User: Which surface of the target does this minibinder cover? The target is a HicB family antitoxin from a bacterial type II toxin-antitoxin system.

Target sequence: MKNTMEIDGHRAIIQFDPDIDMFRGEFIGLNGGADFYARDVAGLRKEGAVSLKVFLEMCHEDGVEPRRSYSGRFNLRISPELHASAAAAAAAEGKSLNQWIASTLGAILL

Starting binder, 66 residues: DEDDEDASSSIRRFARRFRWLTRRLRRAREEFEASGGNGSDEELERFRIIAQIFRRFVARLRPRLQ

Backbone model:
Amino acid sequence: MKNTMEIDGHRAIIQFDPDIDMFRGEFIGLNGGADFYARDVAGLRKEGAVSLKVFLEMCHEDGVEPRRSYSGRFNLRISPELHASAAAAAAAEGKSLNQWIASTLGAILL
Amino acid sequence: DEDDEDASSSIRRFARRFRWLTRRLRRAREEFEASGGNGSDEELERFRIIAQIFRRFVARLRPRLQ
């Protein structure tokens, strides 16, 4: 994944925020959220570590798992034309529609 | 419904993020006050940034509160 940073074993997405002329970090995969802002890499690491520590301490106190869990199930609504095209592509590869979608997403994201 | 269970989890994660913001802001204020309140431009800047995060978070709520 591009434009990411790892802080204390947690990955964050880093984006420029033009409204305040700073970089914004947002941890991904948390059972909640923690953000941080800074003007340089050293600042991002420092602010990210503090923001993450506060989040983890809060989770510990509350007895909540800090990492979000995903079931792997979700609903998808697409046009009938896209549905037919996806089904045809899946059949051409000898896959179910679910298998084809999962492998296609994996190829794009991993 | 299946998306509403994810939405319920999303609401809970949103609430935890709000609680996290409150704690982060309190910590930044405590650090600033521990410095004597007049000696650290870096700590004041940190507090201002966290307040900005809070304002942006609250702005995401406004369409849902009408």

Reply: Two binder helices cover a target helix bearing S51, V54, F55 and M58, the strand carrying D35 and Y37, and nearby loops. The surface mixes hydrophobic side chains with many acidic ones. All structures and outcomes here come from computation, not experiment.

User: With D6E/I53F, would the binder hold the target more firmly?

Reply: No, about as firmly as before, by prediction. Binder position 6 has no stable contact either way. F53 keeps the contact with target Y37 and adds D35, to no evident benefit. The starting sequence remains the working design.

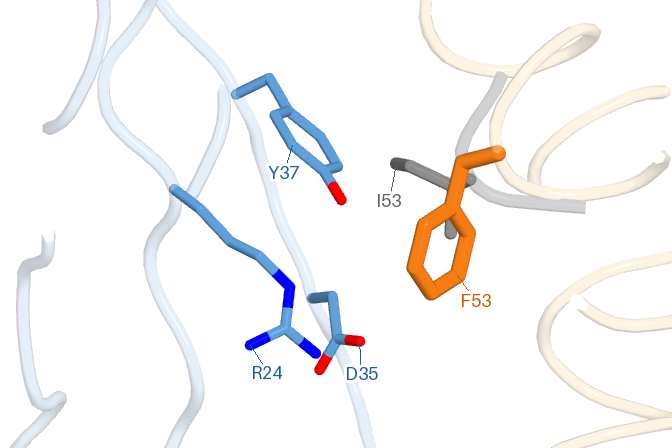
I53F beside target R24, D35 and Y37, with the old side chain gray, the new one orange and target residues blue. Only one of the repeated predictions is pictured each time, with dashes for its possible hydrogen bonds; the text goes by what most predictions agree on, which may be fewer bonds.

User: Would ordering R13E give me a better binder?

Reply: No, a worse one is predicted. Glutamate turns a like-charge pairing with target R68 into a salt bridge, but gives up arginine's packing against N31, G32 and R68. That packing seems to matter more than the charge match.

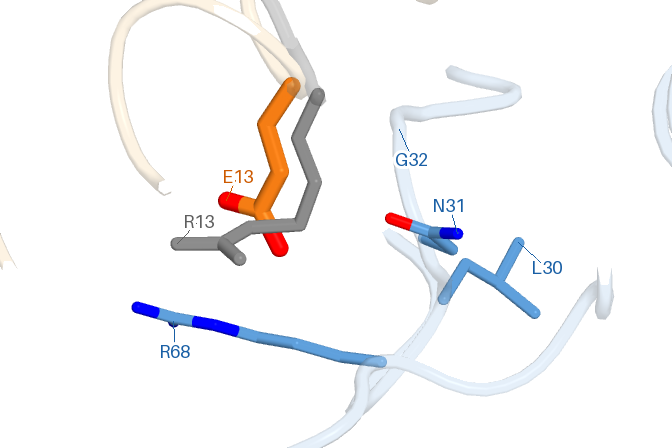
R13E near target N31, G32 and R68.

User: Is binding impaired by Q52L?

Reply: No, predicted binding is preserved. Leucine rests against target I20 as glutamine does, so extra hydrophobicity appears to add little here. The substitution is not kept.

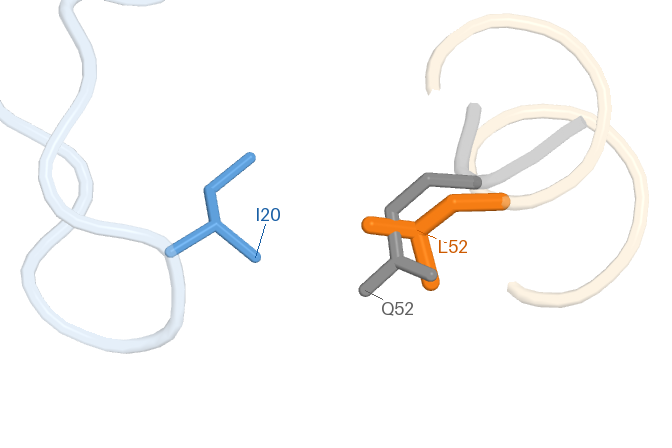
Q52L next to target I20.

User: Comment on whether R16M favours or disfavours binding.

Reply: It disfavours binding in the model. Arginine hydrogen-bonds to target N31, including its backbone, and lies against N31, M58 and V64. Methionine retains only M58 and cannot donate those bonds, which probably explains the decline. Binder R13 also loses touch with N31.

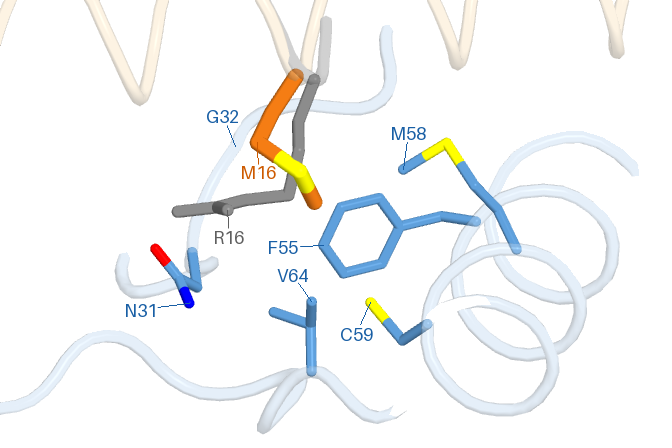
R16M among target N31, M58 and V64.

User: Is Q52K/I53W harmful or helpful?

Reply: Neither, the prediction suggests. K52 gives up the contact with target I20, while W53 sits against target D35 instead of Y37. Both positions seem tolerant, and the working design stays unchanged.

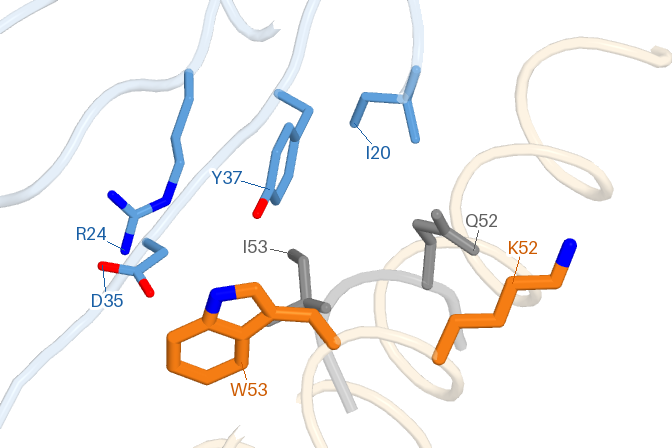
Q52K/I53W with target I20, D35 and Y37.

User: Would the binder hold on more firmly with R46Q?

Reply: Yes, a firmer hold is predicted. Arginine forms a salt bridge with target E47 but sits near the positive K46. Glutamine still touches E47, avoids that repulsion and hydrogen-bonds to the backbone of target Y37, plausibly a good trade in this setting. Binder R24 also gains packing against target S51. R46Q enters the working design.

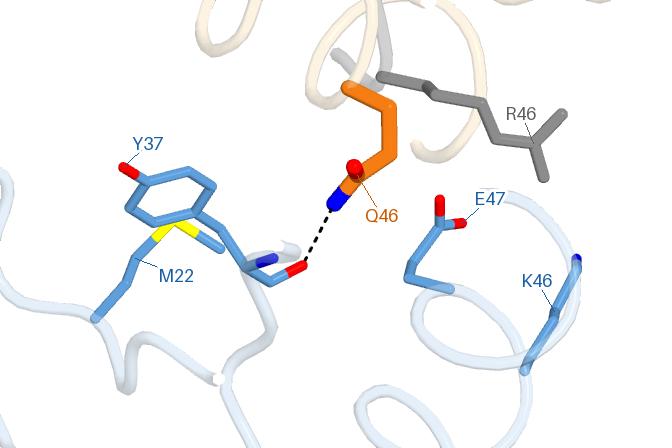
R46Q amid target Y37, K46 and E47.

User: Would R23A give me a better binder than I have now?

Reply: No, the model expects a worse one. Arginine lies against target M58 and pairs with E61, whereas alanine only grazes V54. Binder R19 picks up a salt bridge to E61, apparently without making up the loss.

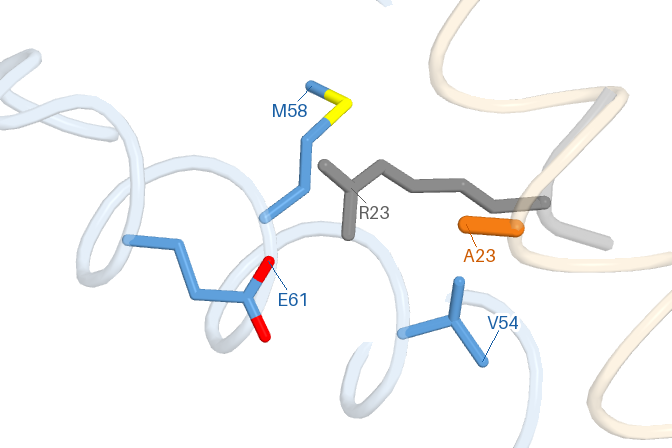
R23A facing target V54, M58 and E61.

User: Does W20F impair binding?

Reply: No, computed binding is preserved. Phenylalanine keeps the packing against target A34, S51, V54, F55 and M58, losing D35 and the hydrogen bond to the S51 backbone. A hydrophobic ring seems to do most of the work. With no gain, W20 stays.

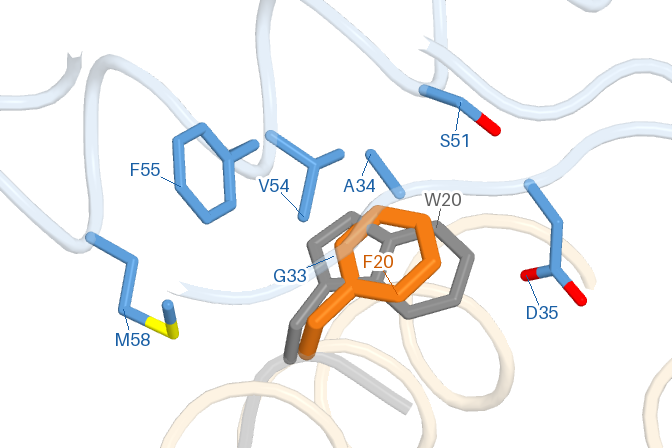
W20F against target A34, S51, V54, F55 and M58.

User: Does D1E/E45Y favour or disfavour binding?

Reply: It is predicted to disfavour binding. Position 1 loses a faint contact with target S71. Y45 exchanges the salt bridge to target R39 for contact with M22 and a hydrogen bond to the I20 backbone. The lost bridge is a likely cause, though this design does not separate the substitutions.

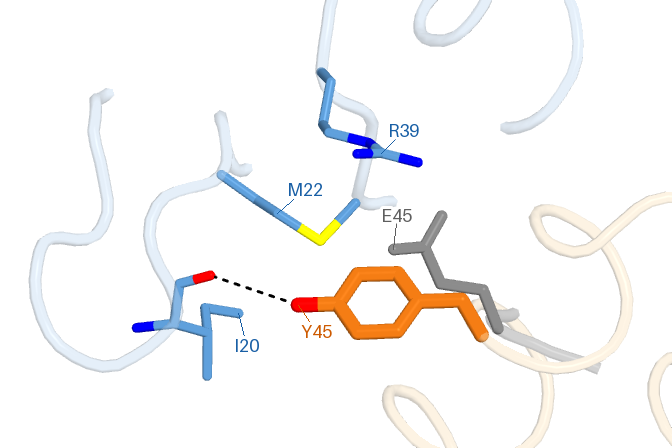
E45Y near target I20, M22 and R39.

User: Is D3Y/R24S harmful or helpful?

Reply: Very harmful, by prediction. The variant cannot be placed reliably, so its contacts are unknown. Beforehand, binder D3 only brushes target S71 and R73, while binder R24 pairs with target E47, touches V50 and hydrogen-bonds to S51. That makes R24S the stronger suspect, without clearing D3Y.

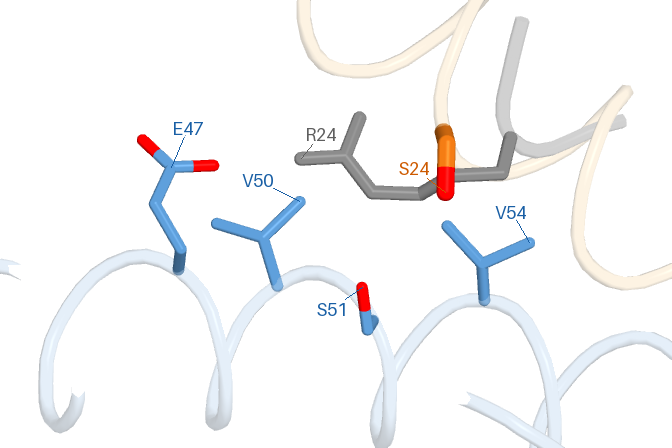
R24S overlaid on the earlier design's pose, with target E47, V50, S51 and V54.

User: With R56V, would the binder grip more firmly?

Reply: No, less firmly in the model. In the working design, arginine forms a salt bridge with target D19. Valine makes no lasting contact, presumably lacking both the reach and the charge for this acidic patch.

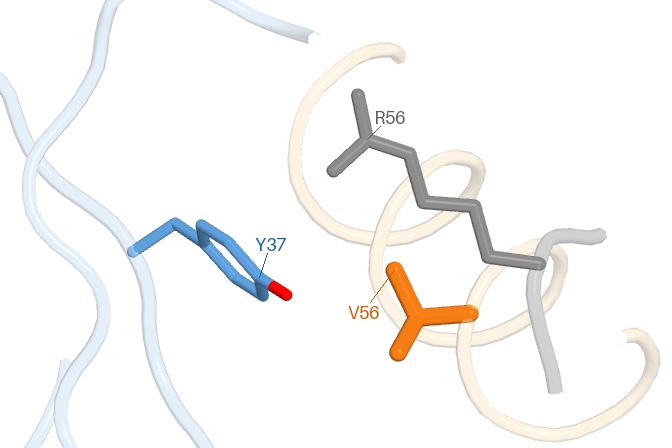
R56V near target Y37, with the old binder overlaid on the new pose.

User: Would ordering E45W get me a better binder?

Reply: No, a worse one is expected. Tryptophan leans on target M22 and R39, but the salt bridge to R39 goes, as does the one between binder E42 and target K46. As with tyrosine, aromatic packing seems a poor replacement for the charge.

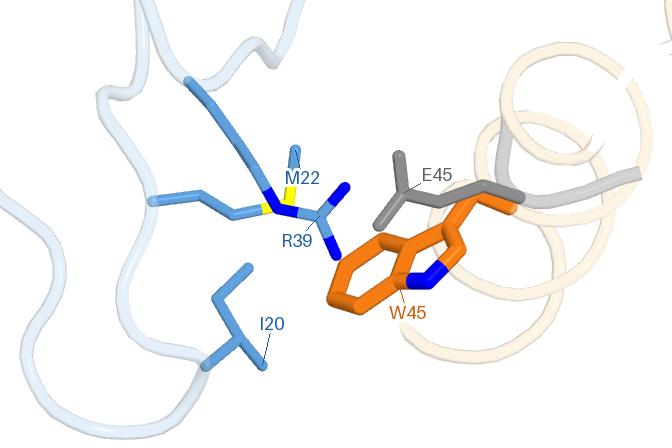
E45W beside target I20, M22 and R39.

User: Is binding impaired by D1P/R17Q?

Reply: Yes, predicted binding is severely impaired. Binder R17 packs against target G33 and forms a salt bridge with D35, which glutamine hardly reaches. Proline loses only a slight contact with target S71, so R17Q is the likelier cause, though it is not tested alone.

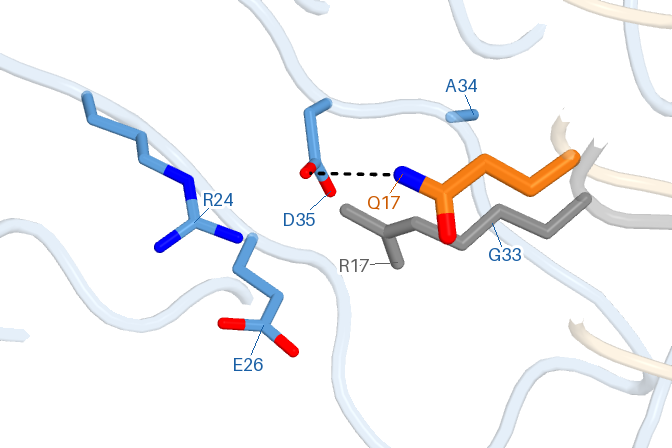
R17Q near target E26, G33 and D35.

User: Comment on whether R16H/R24T favours or disfavours binding.

Reply: It strongly disfavours modelled binding, and no trustworthy placement emerges. It removes one arginine that bonds to target N31 and another that bonds to E47 and S51. Shorter side chains may fail to span those gaps, but each substitution's share is unknown.

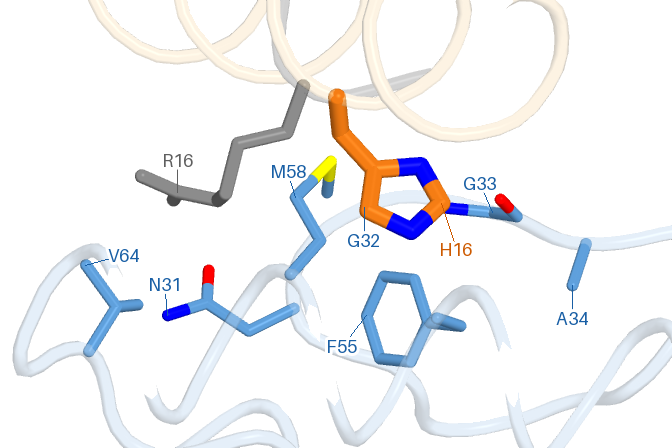
R16H overlaid on the earlier design's pose, with target N31, M58 and V64.

User: Is W20Y harmful or helpful?

Reply: Harmful, the prediction suggests. Tyrosine keeps most of tryptophan's packing and hydrogen-bonds to target S51 and the D35 backbone, so the contacts offer no clear explanation. Since phenylalanine is tolerated, burying the added hydroxyl may cost more than its bonds return.

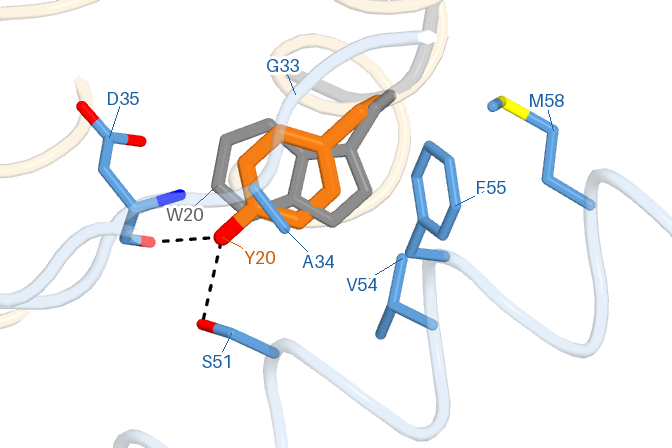
W20Y among target D35, S51, F55 and M58.

User: Would R24M make the binder hold on more firmly?

Reply: Yes, more firmly, as computed. Methionine gives up the salt bridge to target E47 and the hydrogen bond to S51, settling against S51 and V54. A long nonpolar chain seems to suit this helix face. Elsewhere, binder R48 and Q52 gain contacts with target I20 and D17 respectively, while binder Q46 loses its bond to target Y37. R24M joins R46Q in the working design.

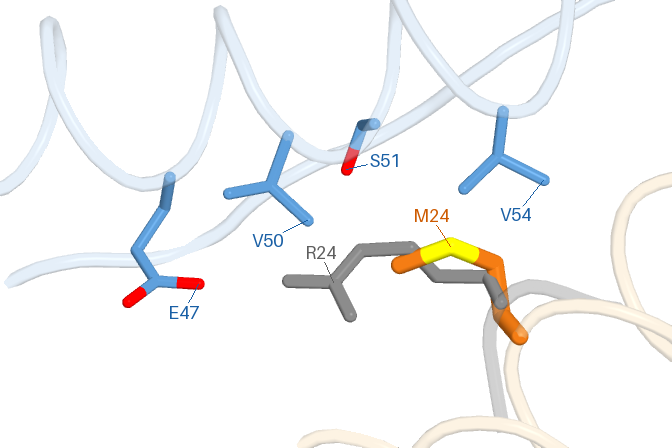
R24M facing target E47, V50, S51 and V54.

User: Would ordering R27Y improve on that binder?

Reply: No, a far worse binder is predicted. Arginine rests against target V54, but with tyrosine the binder shifts and the ring meets target I78, S79 and L82. These contacts probably reflect a disrupted arrangement rather than a useful new site.

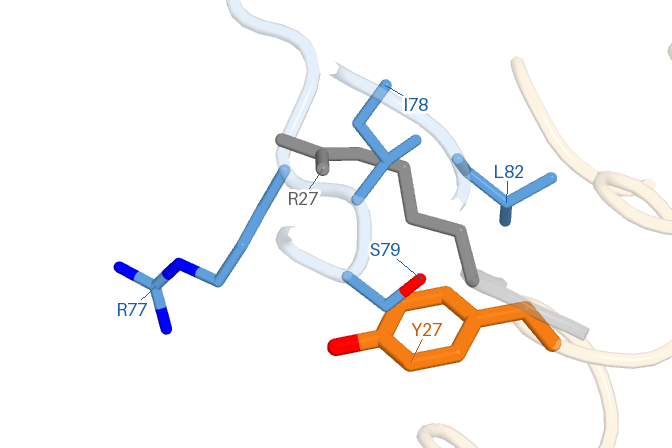
R27Y with target I78, S79 and L82, the old binder overlaid on the new pose.

User: Is binding impaired by D6S/Q46R?

Reply: Not at all; predicted binding is enhanced. Position 6 still has no stable contact. Binder Q46 has none either by this stage, and arginine restores the salt bridge to target E47, so the preference here may depend on context. In the binder's tail, E2 gains a backbone hydrogen bond with target N75, and D3 pairs with target R68. Neither substitution can be credited alone, and both enter the working design.

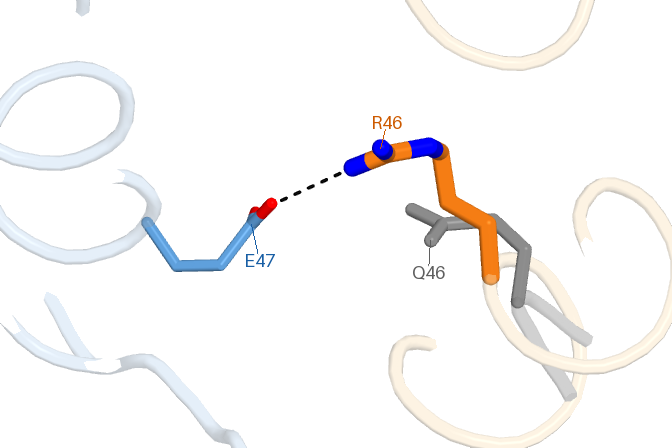
Q46R beside target E47.

User: Does R48N favour or disfavour binding?

Reply: It strongly disfavours predicted binding. Arginine lies against target I20 and hydrogen-bonds to its backbone, whereas asparagine, probably too short, makes no lasting contact. The tail's new links to target N75 and R68 also vanish, as does binder Q52's bond to target D17.

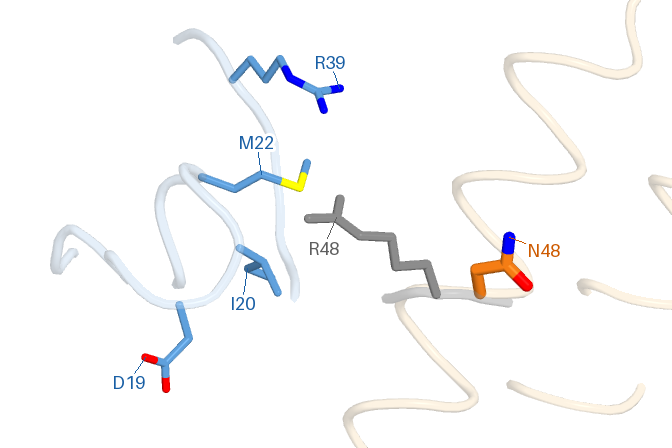
R48N near target D19, I20, M22 and R39.

User: Which design is best overall?

Reply: The one carrying D6S/R24M, with position 46 back to arginine. It is predicted to bind far better than the start, with a confidently modelled interface.

Final sequence: DEDDESASSSIRRFARRFRWLTRMLRRAREEFEASGGNGSDEELERFRIIAQIFRRFVARLRPRLQ

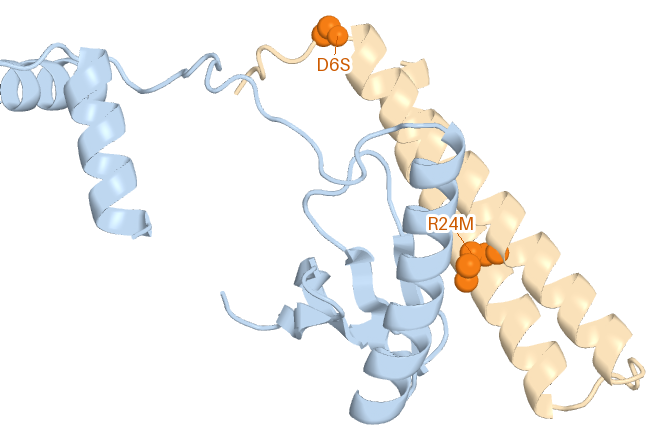
The final complex, with the target pale blue, the binder pale orange and side chains that differ from the start as orange spheres.

User: What does this target want from a binder?

Reply: The predictions favour a hydrophobic centre against the target helix: tryptophan or phenylalanine at binder position 20, and methionine at 24. Around it, they favour arginines that combine reach, packing and polar bonds: 13 and 16 at the target's N31 loop, 23 at E61, 27 along the helix, 48 at I20, 56 at D17 or D19, and probably 17 at D35. Binder position 45 prefers glutamate opposite target R39, while the choice at 46 seems to depend on its surroundings. Binder positions 52 and 53 tolerate the changes tried.

They argue against shortening those arginines, reversing the charge at binder position 13, placing tyrosine at 20 or 27, or putting an aromatic ring at 45. Small polar residues at 24 also look risky, though they appear only alongside other substitutions.